Student: How does an antibody grip a surface of exposed strands, where carboxylates and backbone groups lie among small patches of valine, isoleucine and threonine? The target is biotin attachment protein, and the binder is an antibody Fv.

Target sequence: MSEIKIIMPKLGLTMTKGTITEWKKQEGKSVKKDEAIAVIESEKIVTDIVAPKDGILKKILHNVGDEVPIGETIAIIESEE

Starting design: VH: QVQLQESGPGLVKPSETLSLTCTVSGFSVTSYIKHWVRQAPGKGLEWLGVIFSGGSTFYNTPFTSRLTISVDTSKNQFSLKLSSVTAADTAVYYCARVNGLGADHWGQGTLVTVSS VL: EIVLTQSPDFQSVTPKEKVTITCRASQSVKKYLHWYQQKPDQSPKLLIKHATELQSGIPSRFSGSGSGTDFTLTINSLEAEDAATYYCQQVLLKPRTFGQGTKLEIK

In silico complex, binder last:
């Protein structure tokens, strides 16, 4: 059992922060590897945030609409591996 | 219970500044992503720009020198100013709240006519 | 800027028919394509997010498909209240862009 921190990724050279545009999973729900759990937007581009492993979405740390600095944790996944 | 409503002058003279306010209820204006969209009479939808919850903005290319979007937290409003207007800026103007990249709540729209 | 081209511009339709509207993007938008319905003198209404996600409260006769550059909105059994103008919108890149619209009228 381990906790995986999901961070706001850097999507472009000039990006300093990203915006949470959608959460696709609720706290406490199971997730599969590569399943989209959130949608984020930089100043110019949109992408999904995916689960890196199977697990449970344990905690959501930022709300829809939040602008989050690169590298800051946005969610925690609890994995059995 | 989420509501957005546009307000402002319906008639603006050429070369002046078009100024509109969107009053929101059911959410804080400092939350969510918010858009302005316009529609010239008989024409399609045109995306103008966005303001994020943190106050950052992005404007569609033709408007980068003329458009300002801002927030007034004390009144729970966000606004649009478009300078140096011409007849081509005559349109219905909509404010909208965005969730999951989709504009799921819209104001009713307000017609602004640019005429002498 | 990503250009969206809808087809057709206009269609006269009969109730209970299947109606298909297409949207073609000038470059891939992956799945980041939305559909809106706008009835006369009303604000746009979000029907479908991310190419295929039907929004709450939207009748199941509406569906969306496609990815990349080619997208389709389908109304499987047209109702009279579906007479409206339909817009696709790409949300992959800023600036956001809309298609030119497809107007459906009842015969």
């Amino acid at each position: 059992m381990s906790e995986i921190k999901i961070i706001m990724p850097k999507l472009g050279l000039t990006m300093t922060k990203g915006t949470i545009t959608e959460w696709k999973k609720q706290e406490g729900k199971s997730v599969k590897k590569d399943e989209a759990i959130a949608v984020i937007e930089s100043e110019k581009i949109v992408t999904d945030i995916v689960a890196p492993k199977d697990g449970i979405l344990k905690k959501i740390l930022h709300n829809v609409g939040d602008e989050v600095p690169i590298g800051e944790t946005i969610a925690i996944i609890e994995s059995e591996e | 219970q989420v509501q957005l409503q546009e307000s402002g002058p319906g008639l603006v003279k050429p070369s002046e500044t078009l100024s509109l306010t969107c009053t929101v209820s059911g959410f804080s204006v400092t939350s969510y992503i918010k858009h302005w969209v316009r529609q010239a009479p008989g024409k399609g939808l045109e995306w103008l720009g966005v303001i994020f919850s943190g106050g950052s903005t992005f404007y569609n290319t033709p408007f980068t020198s003329r458009l300002t979007i801002s927030v007034d937290t004390s009144k729970n409003q966000f606004s649009l100013k478009l300078s140096s207007v011409t007849a081509a800026d005559t349109a219905v103007y909509y404010c909208a709240r965005v969730n999951g990249l989709g504009a799921d709540h819209w104001g009713q729209g307000t017609l602004v006519t640019v005429s002498s | 800027e990503i250009v969206l081209t809808q087809s057709p511009d206009f269609q006269s339709v009969t109730p209970k028919e299947k109606v298909t509207i297409t949207c073609r993007a000038s470059q891939s938008v992956k799945k980041y394509l939305h559909w809106y319905q706008q009835k006369p003198d009303q604000s746009p209404k979000l029907l479908i997010k991310h190419a295929t996600e039907l929004q709450s409260g939207i009748p199941s006769r509406f569906s969306g498909s496609g990815s990349g550059t080619d997208f389709t909105l389908t109304i499987n059994s047209l109702e009279a209240e579906d007479a409206a103008t339909y817009y696709c919108q790409q949300v992959l890149l800023k600036p956001r862009t809309f298609g030119q619209g497809t107007k459906l009228e009842i015969k």

Tutor: Polar groups that lose water at an interface generally need new partners, so shape and hydrogen bonding both count. Every structure and binding change here is computed from a model, not measured. HC and LC mark the binder's heavy and light chains, numbered sequentially along each chain, not by an antibody scheme.

Student: The first trial is HC Phe52→Lys. The ring rests against target Thr19, Glu41 and Glu67. What happens?

Tutor: Predicted binding is stronger, so this becomes the parent, the design on which further mutations are made. Lysine still lies against target Thr19 and Glu67 and adds a hydrogen bond to Thr19, although HC Ile33 loses its packing. A positive side chain probably suits these acidic surroundings.

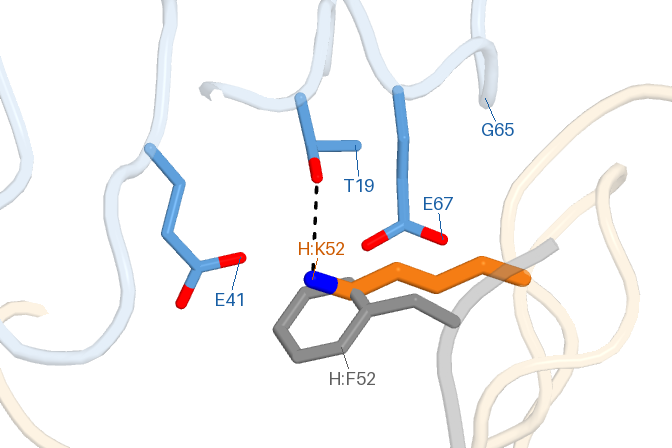
HC Phe52→Lys, with the old side chain gray, the new one orange, and target Thr19, Glu41, Gly65 and Glu67 blue. In every panel, a dashed line is a polar contact in that particular model; the description keeps to bonds found in a majority of the models.

Student: What about HC Leu101→Tyr, where leucine touches target Thr21 and Val46?

Tutor: It ranks better and is kept. Tyrosine stays on target Thr21 and both contacts and hydrogen-bonds to Glu41, which also gains a salt bridge from HC Lys52. HC Ile33 regains packing too. The likely advantage is a ring that packs while carrying a donor to the carboxylate.

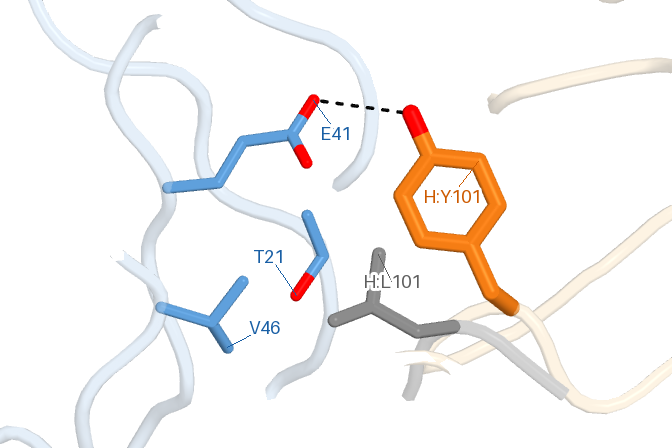
HC Leu101→Tyr with target Thr21, Glu41 and Val46.

Student: LC Leu92 sits against target Val46. How does LC Leu92→Phe fare?

Tutor: It is superior by the score and joins the parent. Yet the ring only grazes target Val46, so the contacts do not explain the gain.

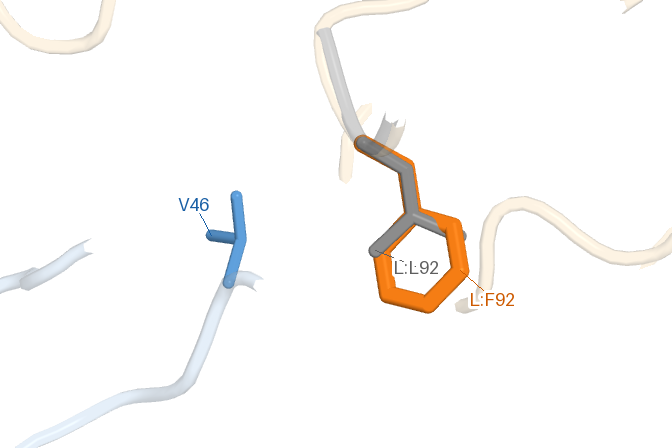
LC Leu92→Phe beside target Val46.

Student: HC Ser53→Ile replaces a serine that hydrogen-bonds to the backbone of target Gly65 and Asp66, and to the Asp66 side chain. The result?

Tutor: Predicted binding is far weaker, and the parent stays. Isoleucine touches both residues without those bonds, and HC Tyr32 loses its backbone bond to target Val64. It probably covers polar groups that it cannot satisfy.

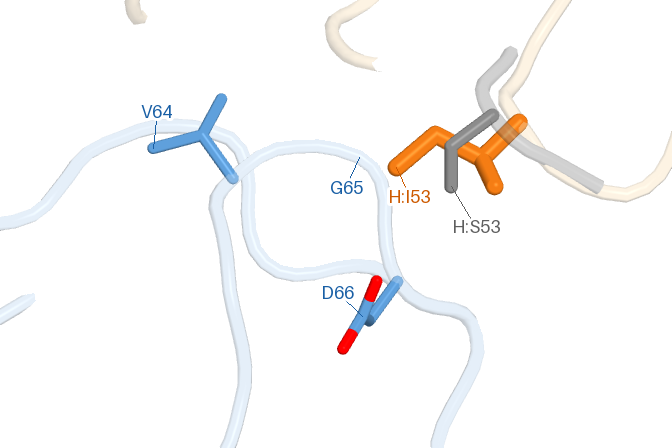
HC Ser53→Ile with target Val64, Gly65 and Asp66.

Student: And HC Tyr101→Leu, a reversal at the residue that meets target Thr21 and bonds to Glu41?

Tutor: That ranks worse, so tyrosine remains. Leucine returns to target Thr21 and Val46, the hydrogen bond disappears, and HC Ile33 loses its packing. This suggests that tyrosine supports neighboring contacts as well as its own.

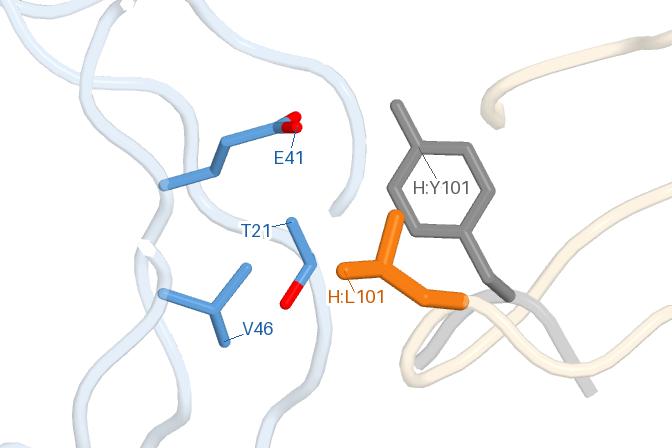
HC Tyr101→Leu with target Thr21, Glu41 and Val46.

Student: HC Gly54 only brushes target Gly65. What does HC Gly54→Lys do?

Tutor: It ranks about the same and is not adopted. The lysine finds no lasting partner, so simply adding positive charge near an acidic surface appears insufficient.

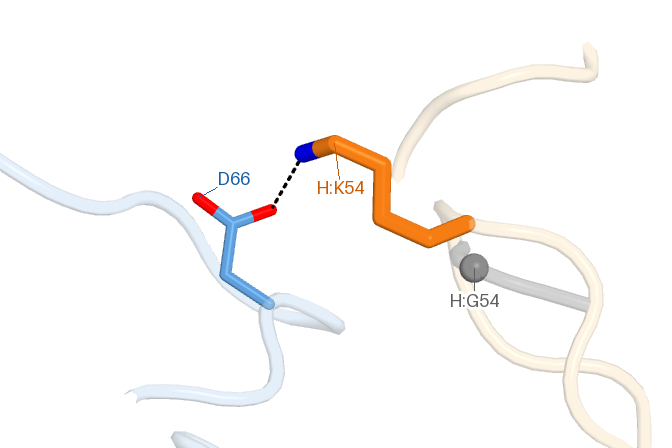
HC Gly54→Lys with target Asp66.

Student: The next trial pairs HC Gly54→Lys with LC Leu93→Met. The old residues lightly touch target Gly65 and Lys44, respectively. How does the pair do?

Tutor: Predicted binding is stronger, and both are carried forward. HC Lys54 still lacks a steady contact, while LC Met93 skims target Lys44 and Ile45. Nearby, LC Phe92 gains a backbone bond to target Val46, and LC Lys94 settles against target Glu41. Since the lysine alone changes little, methionine may help seat this loop, but it is not tested alone and the gain may need both.

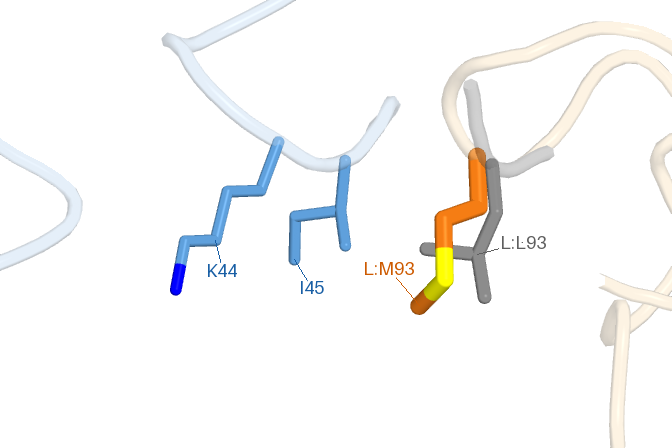
LC Leu93→Met with target Lys44 and Ile45.

Student: What of HC Tyr101→Arg together with LC His50→Gln? The tyrosine engages target Thr21 and Glu41, and the histidine hydrogen-bonds to target Glu22.

Tutor: The pair is far inferior by the score and is dropped. No reliable binding arrangement emerges, so there are no new contacts to interpret. Two carboxylate partners change at once, and neither mutation can be singled out.

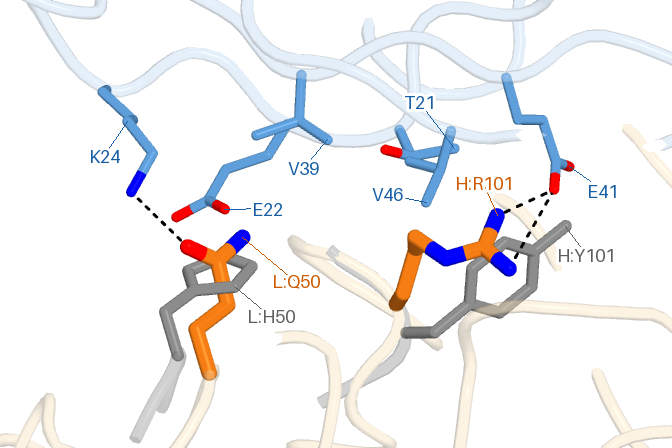
HC Tyr101→Arg and LC His50→Gln with target residues including Thr21, Glu22, Glu41 and Val46.

Student: HC Gly100 makes a backbone-to-backbone hydrogen bond with target Thr21. What follows from HC Gly100→Arg?

Tutor: It ranks far worse, so glycine stays. Arginine bonds instead to the backbone of target Trp23 and lies against Trp23 and Val64, while HC Tyr101 loses its hold on target Thr21 and Glu41. The original arrangement probably has no room for so large a side chain.

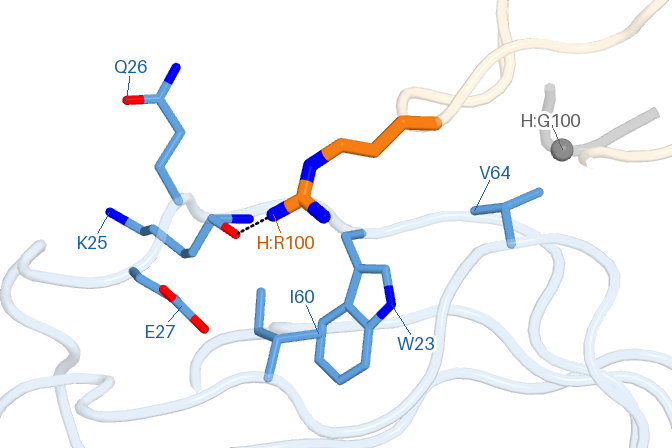
HC Gly100→Arg, with the old binder overlaid on the new pose and target residues including Trp23 and Val64.

Student: HC Ser53→Ile comes up on the present parent, where serine bonds to target Gly65 and Asp66. How does it compare here?

Tutor: Predicted binding is again much weaker, and serine is retained. This time the binder cannot be placed with confidence. Loss of the hydroxyl's bonds remains a plausible cause.

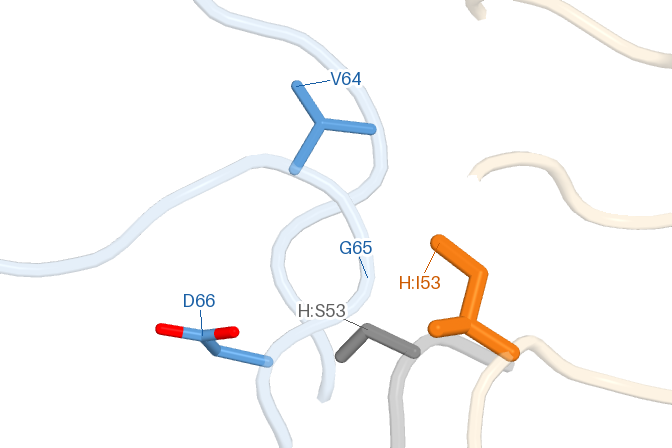
HC Ser53→Ile beside target Val64, Gly65 and Asp66.

Student: And HC Tyr101→Leu on this parent, with the tyrosine still on target Thr21 and Glu41?

Tutor: Now it ranks far worse and is discarded. Leucine contacts target Thr21 and Val46, HC Ile33 loses its packing, and HC Lys52 loses its salt bridge to target Glu41. These three binder residues seem to work as a group.

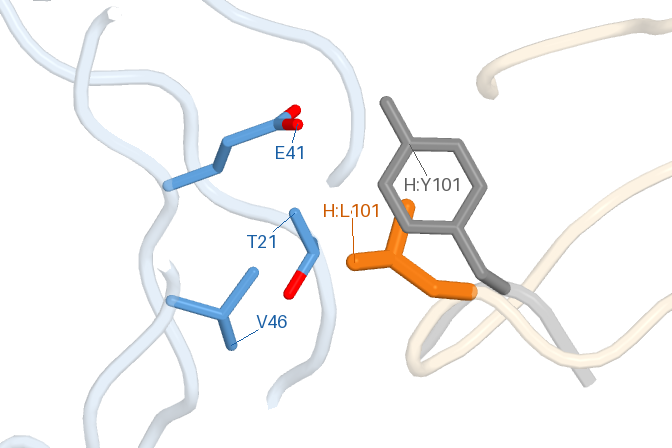
HC Tyr101→Leu beside target Thr21, Glu41 and Val46.

Student: LC Phe92 now lies against target Ile45 and Val46, with a backbone bond to Val46. What does LC Leu in its place, LC Phe92→Leu, give?

Tutor: A design far inferior by the score, so phenylalanine stays. Leucine makes only glancing contact with target Lys44 and Val46, and the backbone bond is gone. In this parent, the larger ring probably helps hold the loop against the target strand.

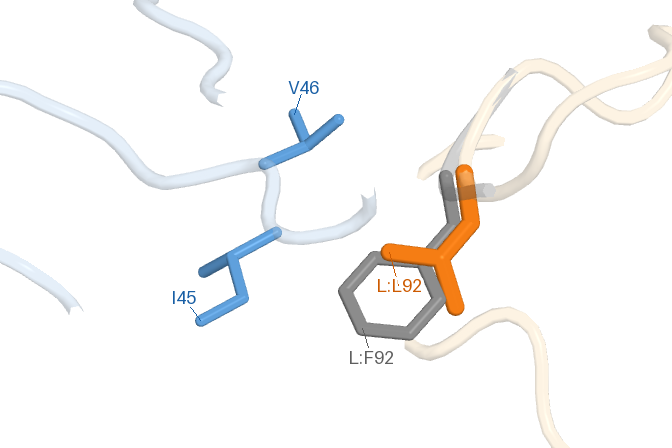
LC Phe92→Leu with target Ile45 and Val46.

Student: How about HC Ser53→Asn, at the serine bonded to target Gly65 and Asp66?

Tutor: Predicted binding is essentially unchanged, and the parent stands. Asparagine hydrogen-bonds to the backbone of target Val64 and Gly65 and to the Asp66 side chain. Set beside isoleucine, this suggests that hydrogen bonding matters more here than serine's exact size.

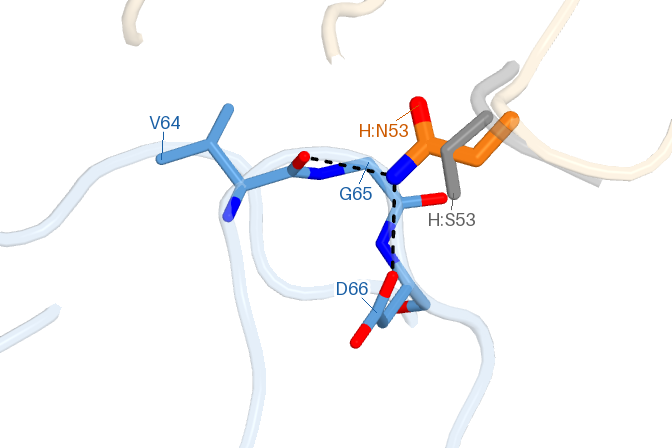
HC Ser53→Asn with target Val64, Gly65 and Asp66.

Student: HC Lys52 hydrogen-bonds to target Thr19 and forms salt bridges with Glu41 and Glu67. What happens with HC Lys52→Ser?

Tutor: It ranks much worse, and lysine is kept. The model gives no trustworthy placement. Serine is polar, but presumably too short to span the two glutamates, and it has no charge to offer them.

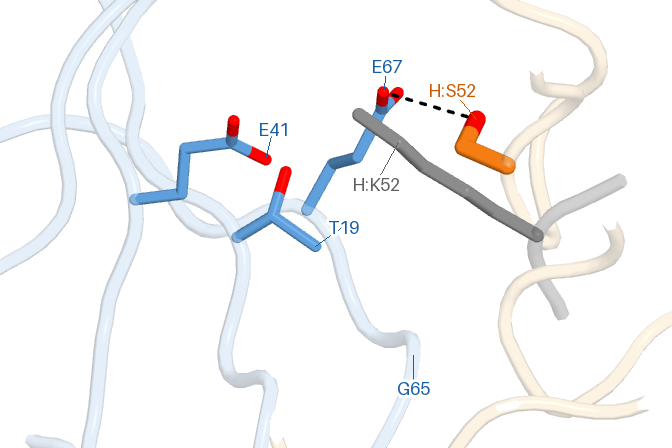
HC Lys52→Ser with target Thr19, Glu41, Gly65 and Glu67.

Student: Another trial combines HC Ile33→Asp with HC Lys52→Phe. Isoleucine rests on target Thr21 and Gly65, while lysine engages target Thr19, Glu41 and Glu67. The outcome?

Tutor: Far weaker predicted binding, so neither is kept, and the bound arrangement is uncertain. Adding an acid while removing a base probably clashes with the site's negative charge, though this trial cannot divide the effect between them.

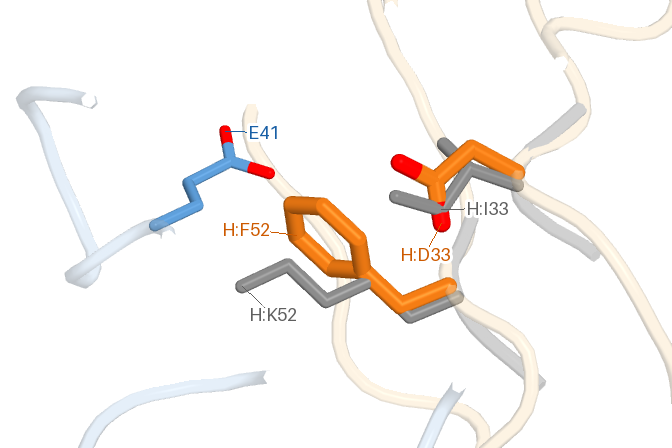
HC Ile33→Asp and HC Lys52→Phe with target Glu41, the old binder overlaid on the new pose.

Student: LC Lys94 leans on target Glu41. What about LC Lys94→Arg?

Tutor: It is about level by the score, so the parent is unchanged. Arginine forms a salt bridge with target Glu41, but that carboxylate already pairs with HC Lys52 and LC Arg96, so another partner may add little.

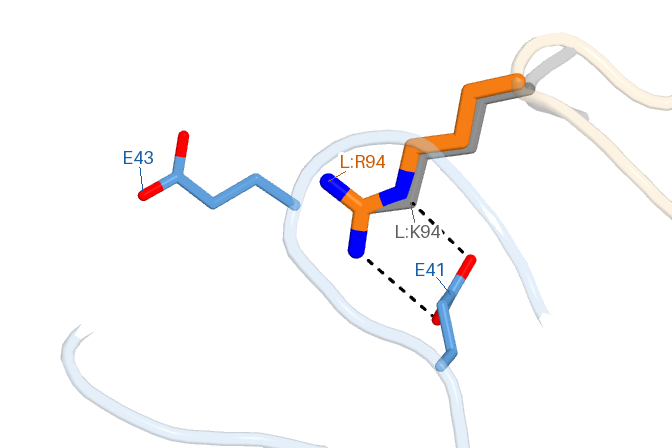
LC Lys94→Arg with target Glu41 and Glu43.

Student: Which design is best overall?

Tutor: The one carrying HC Phe52→Lys, HC Gly54→Lys, HC Leu101→Tyr, LC Leu92→Phe and LC Leu93→Met. It ranks far better than the start, and its interface is predicted with confidence.

Final design: VH: QVQLQESGPGLVKPSETLSLTCTVSGFSVTSYIKHWVRQAPGKGLEWLGVIKSKGSTFYNTPFTSRLTISVDTSKNQFSLKLSSVTAADTAVYYCARVNGYGADHWGQGTLVTVSS VL: EIVLTQSPDFQSVTPKEKVTITCRASQSVKKYLHWYQQKPDQSPKLLIKHATELQSGIPSRFSGSGSGTDFTLTINSLEAEDAATYYCQQVFMKPRTFGQGTKLEIK

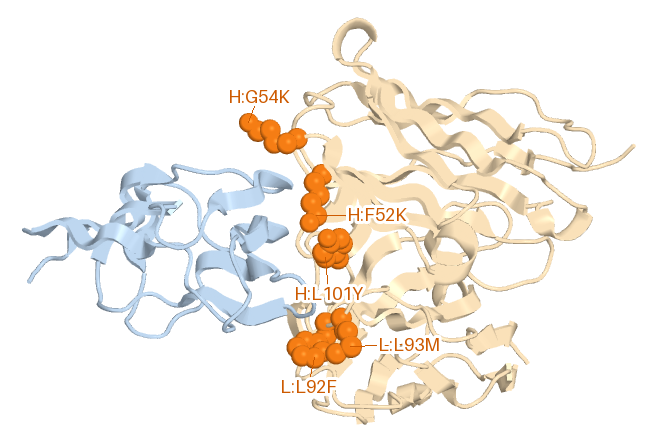
The whole final complex, with the target pale blue, the binder pale orange, and side chains that differ from the start as orange spheres.

Student: So what does this target want from a binder?

Tutor: The predictions favor well-placed partners for its carboxylates: a long positive side chain at HC 52 between target Glu41 and Glu67, and tyrosine at HC 101, resting on target Thr21 and bonding to Glu41. They favor a compact hydrogen-bonding residue, serine or asparagine, at HC 53, glycine at HC 100 against the target backbone, and phenylalanine at LC 92 over target Ile45 and Val46. Around these, HC Ile33 supplies packing, LC Tyr32 bonds to target Asp48, and LC Lys49 and LC His50 meet target Glu22, although no trial isolates their contributions.

The predictions disfavor a branched nonpolar residue at HC 53, a bulky arginine at HC 100, leucine at HC 101 or LC 92, and loss of the charge at HC 52. Positive charge appears to add little where it finds no steady partner or meets a carboxylate that is already well paired.